Side-chain replacements in a minibinder against adenylate cyclase 2

The target, adenylate cyclase 2 from Tissierellia, has the sequence: MEKELECKVFTDDFNALMDKAIEMGAKMIAHEIQDNILIESNDFDLINNSDYLRIRITEDIFNNKTKKYLTYKKRINDTNVRHYDEYTIEFDNEENLKQILRFVKLDKQSSSKKERKSFEFMGARLDFDRWDKDFYPYPYLEIEVKNEEHLTQIINKLGIRKDQISTESISELRLKLQEN

The starting binder, a 71-residue design with three helices, has the sequence: GSPYYSPADLQELFARIRQEEVERVARGLPPIPRASGDGDIDDEVDLRRRMREAGAKTLAEAARILREQRQ

This is the structural model for those sequences.
Amino acid sequence: MEKELECKVFTDDFNALMDKAIEMGAKMIAHEIQDNILIESNDFDLINNSDYLRIRITEDIFNNKTKKYLTYKKRINDTNVRHYDEYTIEFDNEENLKQILRFVKLDKQSSSKKERKSFEFMGARLDFDRWDKDFYPYPYLEIEVKNEEHLTQIINKLGIRKDQISTESISELRLKLQEN
Amino acid sequence: GSPYYSPADLQELFARIRQEEVERVARGLPPIPRASGDGDIDDEVDLRRRMREAGAKTLAEAARILREQRQ
């Protein structure tokens, strides 16, 4: 498989950039709202501090389907590369699951909700992301390409300026926001 | 200067991307930060763990401490 690259594009007008891509032939392939709820305790830490428990609710707007999963991610520490084993069940009753977890002291439940509109464009994936304002207040386009030449083609075609590109993760961007 | 990428600007961008790949691998992370799948949430969990280990109670505290550790 060829090396993949990605970067984020920030703009003063998120909707205008999306409209431009559509006018130039981008085709929507997905529209999702995904809520990831990290489950922790105010009273104790998980025995393995590198593990985590989460609820994920994915609303697939494009196909009008919603899936709800509870996952325990068990960190595998036999290499120095981040790797998890996953233990997942699907569930229906979100309200009851959250309350059951609260009764057993898993009561620190932190939501990170993101809306994503995804497009295919010139062989690239374009993801237009908007987080809940409290998590990260600036929507952005994420461009996923096969290689450097491919990224060049997308940058030039969409007319992306030098001051609009970031190569940082959302976690790094959130930390950077605090420095001001 | 032009607000658009010259060939030299593109070389600088690609060098920055390559350097970030190296830095992520040094931290035990995938070289390409992928928003699809679990990457963003895995990163958030790693950040929370690093905050706990550093004694940081707020994201602002963490930003200061973790930046100092990288320099």

The site combines helical surface with a charged set of strands. The binder's N-terminal loop and first helix follow the target from Glu148 to Glu172. Its second helix presents acidic groups to target Arg54, Arg56, Lys73 and Lys114, and its third lies against target Leu175 to Glu179. All structures and outcomes here are computed predictions, untested by experiment. Replacements are always in the binder, and each variant is compared with the template, the best design up to that point.

Leu13Ile/Arg52Asn/Ala63Tyr ranks far lower than the starting template. The variant cannot be placed reliably, so only the old contacts offer clues. Leu13 and Ala63 rest against target Ile165 and Leu175, while Arg52 forms a salt bridge with target Glu40 that neutral asparagine cannot reproduce.

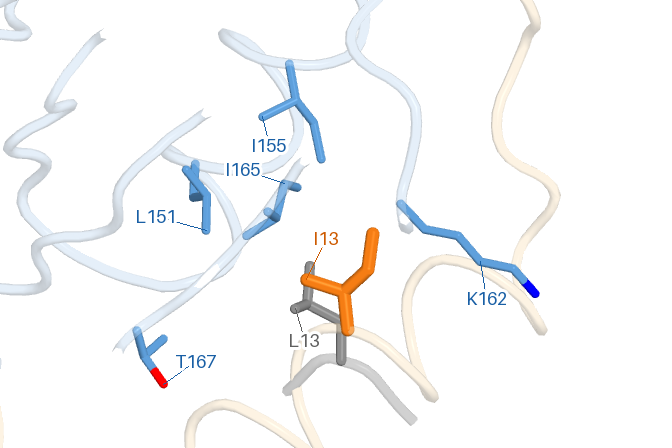
Leu13Ile near target Ile165 and Thr167, with the old side chain gray, the new one orange and target residues blue. In every panel, a dashed line is a polar contact in that particular model; only those that persist from model to model count as bonds in the text.

Leu13Phe/Arg34His comes out far behind in the prediction, with no dependable binding geometry. Phenylalanine may crowd target Ile165, and the shorter, mostly neutral histidine is a poor substitute in the salt bridge from loop residue Arg34 to target Glu4.

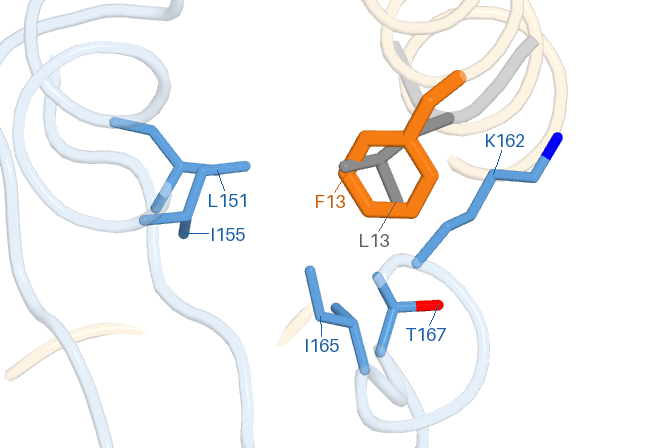
Leu13Phe beside target Leu151, Ile155 and Ile165.

Asp9Asn/Arg16Trp/Ile17Gln/Val45Tyr also ranks much lower, and its position is uncertain. It removes the charge that pairs Asp9 with target Lys162 and makes the contact with target Thr167 polar at position 17. It also puts a large ring where Val45 fits against target Leu38 and Tyr52. Any of these could be responsible.

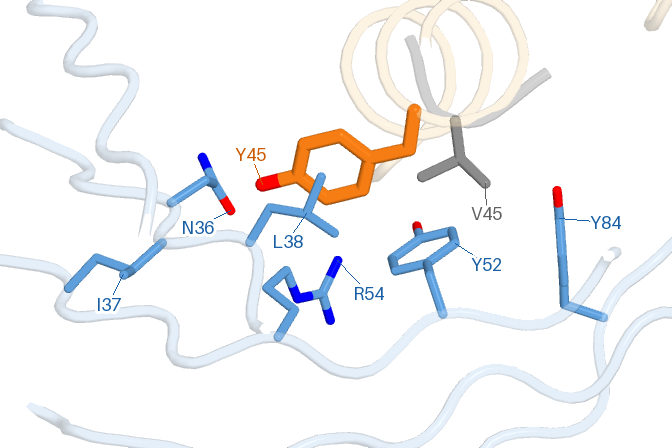
Val45Tyr with target Leu38, Tyr52 and Tyr84.

Arg27Tyr/Pro30Glu/Ala35Met/Asp38Ser falls far behind, without a settled placement. Asp38, in the second helix, pairs with target Arg54, Arg56 and Lys73, so losing its charge is a plausible cost. The salt bridge from Arg27 to target Glu172 and the Pro30 contact with target Arg82 are also at stake.

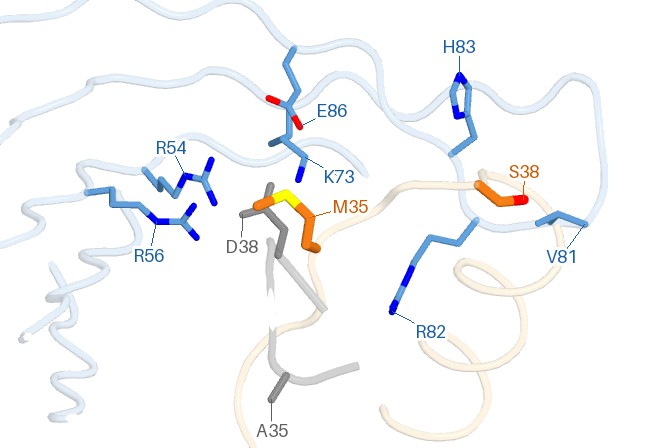
Ala35Met/Asp38Ser, laid onto the earlier design's pose, near target Arg54, Arg56 and Lys73.

Glu20Thr/Ile32Asn/Ile41Thr comes out ahead in the prediction and becomes the template. Ile41 lies against target Asn36 and Tyr52; threonine keeps the tyrosine contact and adds a hydrogen bond to target Arg54. In the loop, Asn32 exchanges nonpolar contact for a hydrogen bond to the backbone of target Glu4, while position 20 stays peripheral. Polar groups may suit these polar surroundings better than isoleucine.

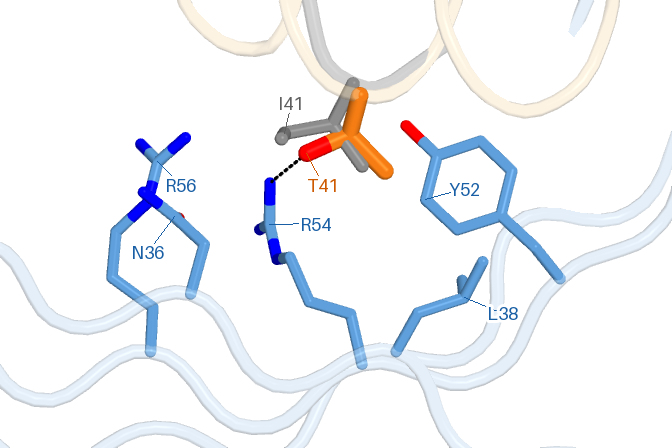
Ile41Thr among target Asn36, Tyr52 and Arg54.

Pro33Met/Leu47Ile/Arg48Gln ranks far lower. Met33 largely loses proline's contact with target Glu6, and the neighbouring Asn32 hydrogen bond disappears, perhaps because the loop is less rigid. Gln48 gives up the salt bridge to target Glu40, whereas Ile47 retains contact with target Ser171 and Leu175.

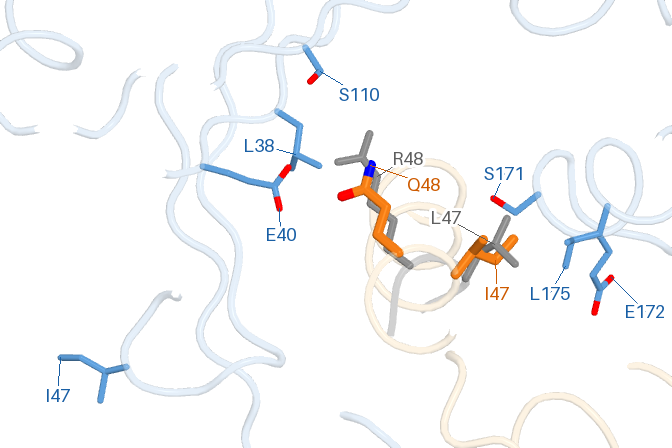
Arg48Gln/Leu47Ile with target Leu38, Glu40, Ser171 and Leu175.

Arg27Tyr/Arg49Ser comes out behind. Position 27 is now marginal to the interface with either side chain, and Ser49 gains hydrogen bonds to target Arg75 and Arg82. However, Asp38 loses its salt bridges to target Arg54 and Lys73, which may outweigh that gain.

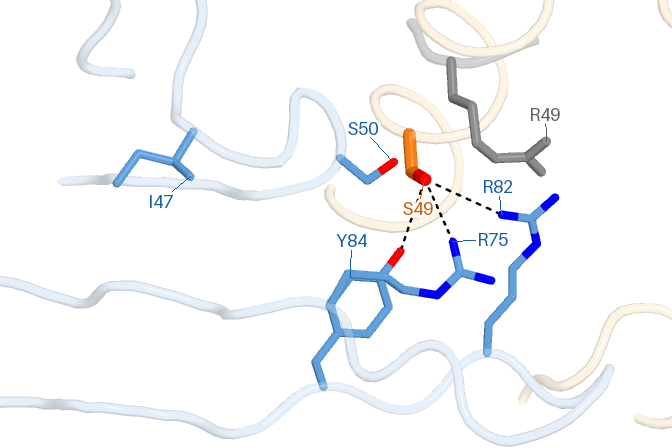
Arg49Ser near target Ser50, Arg75 and Arg82.

Pro3Lys/Ser36Gly/Arg50Tyr/Leu59Lys ranks much lower, and the model cannot locate it with confidence. Pro3 lies along target Arg161 and Lys162, and Leu59 against target Arg174, Leu175 and Gln178. Both lysines thus bring positive charge to surfaces that already carry it. Positions 36 and 50 have little or no target contact.

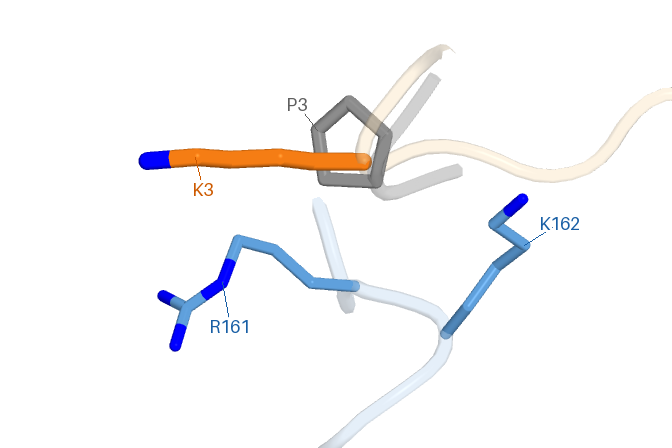
Pro3Lys beside target Arg161 and Lys162.

Arg27Phe/Leu59Asn likewise finishes far behind, with its placement unresolved. As lysine does, asparagine puts a polar group where leucine covers the target helix. This suggests a need for nonpolar surface at position 59, although the accompanying replacements prevent a firm conclusion.

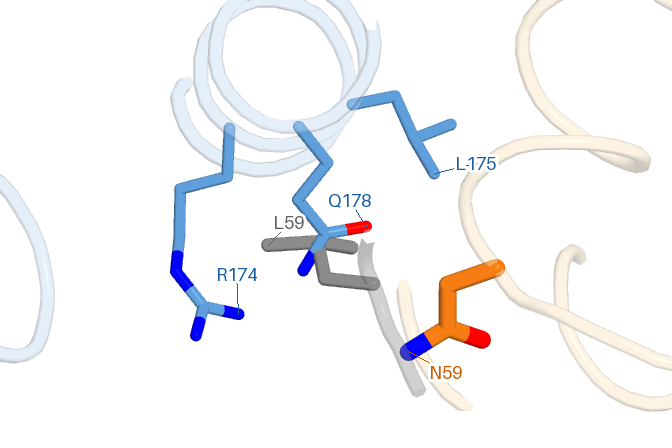
Leu59Asn facing target Arg174, Leu175 and Gln178.

Leu10Val/Arg27Leu/Arg50Thr/Arg67Lys ranks far lower and yields no trustworthy complex. These positions at most graze the target, so contacts do not explain the result. Valine and threonine favor helices less than the residues they replace and might unsettle the binder itself.

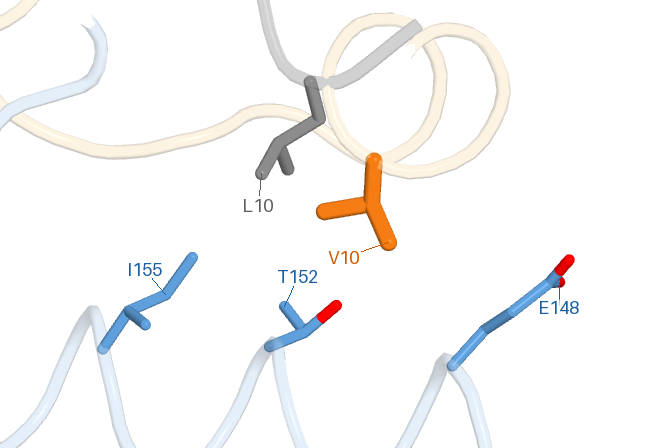
Leu10Val near target Glu148, Thr152 and Ile155.

For Tyr4Ile/Asp9Gln/Arg16Leu/Asn32Leu, the prediction is again much poorer and the placement unreliable. The variant removes the ring lying on target Gly159 and Arg161, the charge paired with target Lys162, and the amide bonded to the backbone of target Glu4. Their separate costs are unknown.

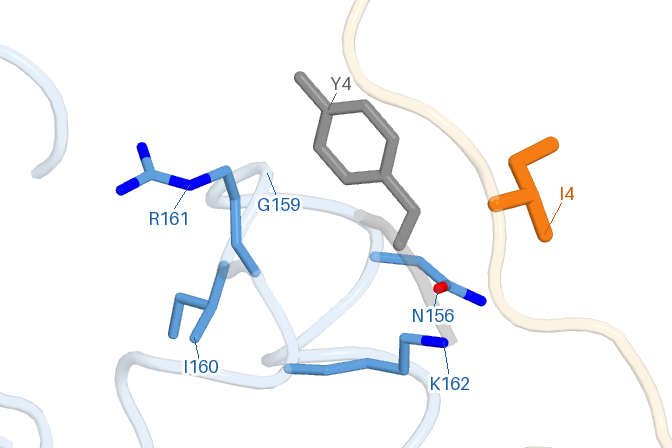
Tyr4Ile, laid onto the earlier design's pose, with target Gly159, Ile160 and Arg161.

Ile17Phe/Arg49Lys ranks about level with the template, which is retained. Phe17 reaches much further than isoleucine into the patch formed by target Leu5, Cys7, Leu151, Ile165 and Thr167, and Lys49 hydrogen-bonds to target Ser50. Meanwhile, Ser2 and Pro3 lose their backbone bonds to target Lys162, so gains and losses may cancel.

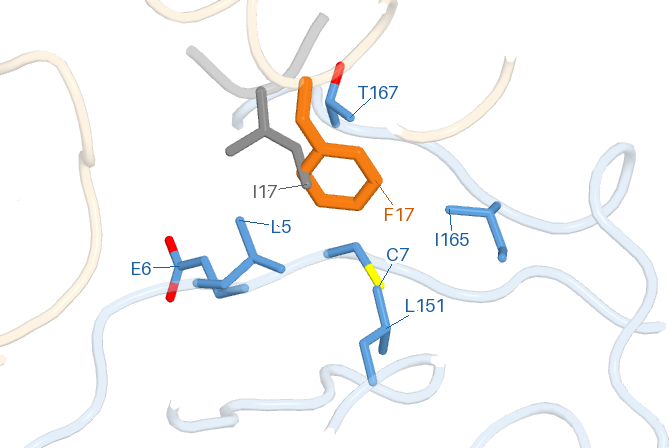
Ile17Phe among target Leu5, Cys7, Leu151, Ile165 and Thr167.

Arg16Gln/Thr20Arg/Arg48Gln/Ala62Tyr ranks higher and is carried forward as the template. Positions 16, 20 and 62 previously only skim the target. Now Gln16 meets target Thr167, Arg20 hydrogen-bonds to that residue and forms a salt bridge with target Glu172, and Tyr62 covers target Leu175. The longer side chains at 20 and 62 appear to close gaps. The gain comes despite losing the Thr41 bond to target Arg54 and the Arg48 bridge to target Glu40, so neither is indispensable.

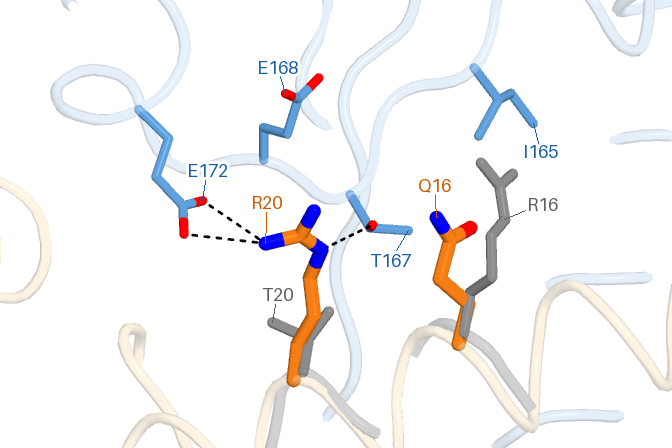
Thr20Arg/Arg16Gln with target Thr167, Glu168 and Glu172.

Thr41Pro/Gln48Arg comes out behind. The restored arginine touches target Leu38 without recovering its salt bridge. Pro41 loses contact with target Tyr52, and Asp38 and Asp40 part from target Lys73 and Lys114. Proline, lacking a backbone NH, may distort this acidic stretch of helix.

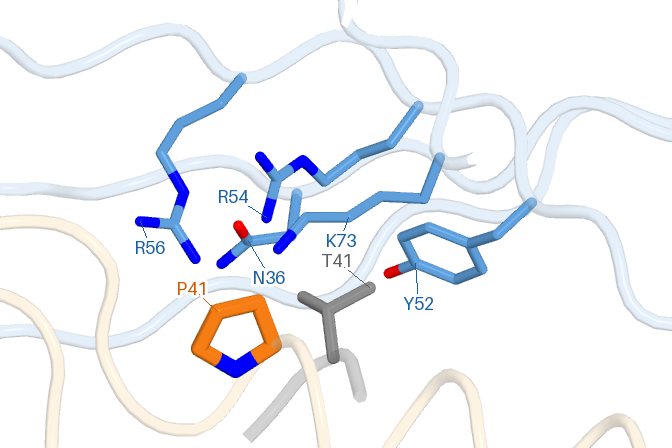
Thr41Pro near target Tyr52, Arg54 and Lys73.

Tyr5Leu/Phe14Leu comes out ahead and is adopted as the template. Binder Leu5 largely withdraws from target Ile155, Lys162 and Ile165. Leu14 keeps contact with target Glu148 and exchanges target Leu151 for target Leu5. Nearby, binder Leu13 and Ile17 gain contacts with target Thr167 and Leu5, respectively, suggesting that smaller side chains let the first helix settle differently.

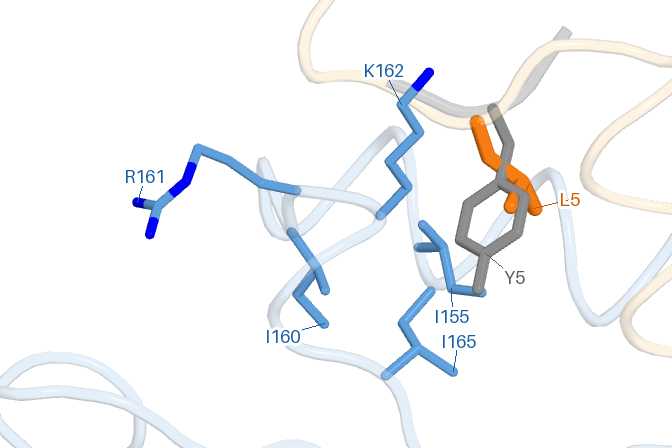
Tyr5Leu beside target Ile155, Lys162 and Ile165.

Leu14Phe/Arg34Asp/Leu47Gln ranks lower. In the template, Arg34 pairs with target Glu6, Asp127, Glu142 and Glu144; aspartate loses those salt bridges and faces like charges. Phe14 returns to target Leu151, and the recent gains at positions 13 and 17 vanish. Gln47 adds a hydrogen bond to the backbone of target Ser171, evidently too little to compensate.

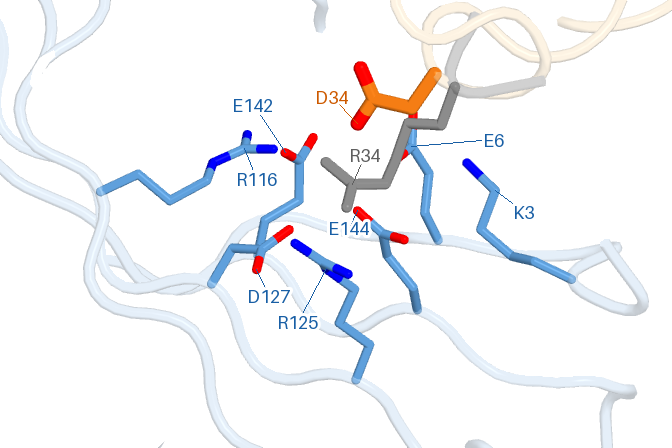
Arg34Asp among target Glu6, Asp127, Glu142 and Glu144.

Leu14Phe/Thr41Pro/Asp42Glu also finishes behind. Pro41 again leaves target Tyr52, and with Phe14 present, Leu13 again loses target Thr167. The longer Glu42 keeps the salt bridge to target Lys73 but loses the hydrogen bond to target Tyr52 and the contact with target Tyr84, suggesting that length matters as well as charge.

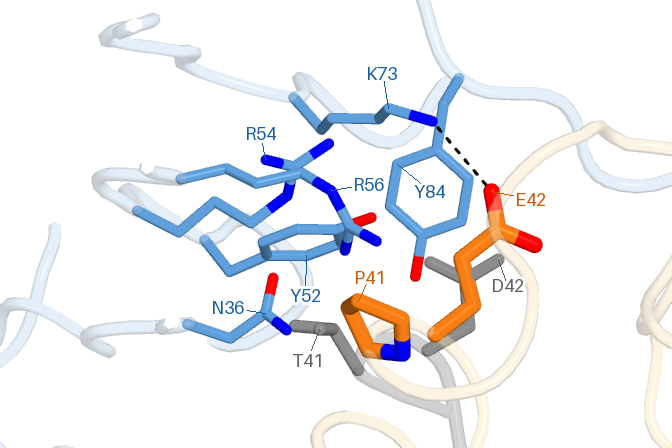
Asp42Glu/Thr41Pro with target Tyr52, Lys73 and Tyr84.

The best design overall is the template containing Tyr5Leu/Phe14Leu/Arg16Gln/Glu20Arg/Ile32Asn/Ile41Thr/Arg48Gln/Ala62Tyr. It ranks far above the start and has a confidently predicted interface. Its sequence is: GSPYLSPADLQELLAQIRQREVERVARGLPPNPRASGDGDTDDEVDLQRRMREAGAKTLAEYARILREQRQ

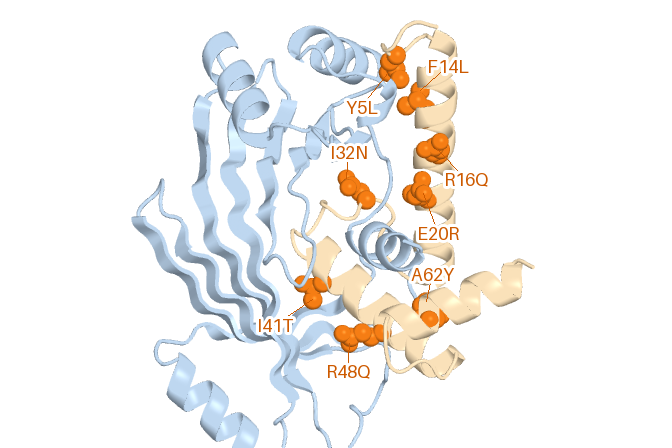
The final complex, with the target pale blue, the binder pale orange and side chains that differ from the start as orange spheres.

Since replacements come in groups, the preferences of single positions remain inferences. The predictions favor charge matched to each part of the target: binder Asp38, Asp40 and Asp42 for the basic strand residues, Arg34 for the acidic cluster, Asp9 for target Lys162 and Arg20 for target Glu172. Along the N-terminal loop and first helix, they favor keeping Pro3 and Tyr4, with leucines at 5, 13 and 14 and Gln16 against target Thr167. Small side chains at 41 and 45, threonine and valine, suit the surface around target Tyr52, while Leu59 and Tyr62 supply nonpolar cover for target Leu175. The predictions argue against proline at 41, polar residues at 59, added bulk at 13, 14 or 45, and removing or reversing the charges at 9, 34 and 38. A new contact appears most useful when it leaves the existing salt bridges of the second helix and the N-terminal backbone bonds intact.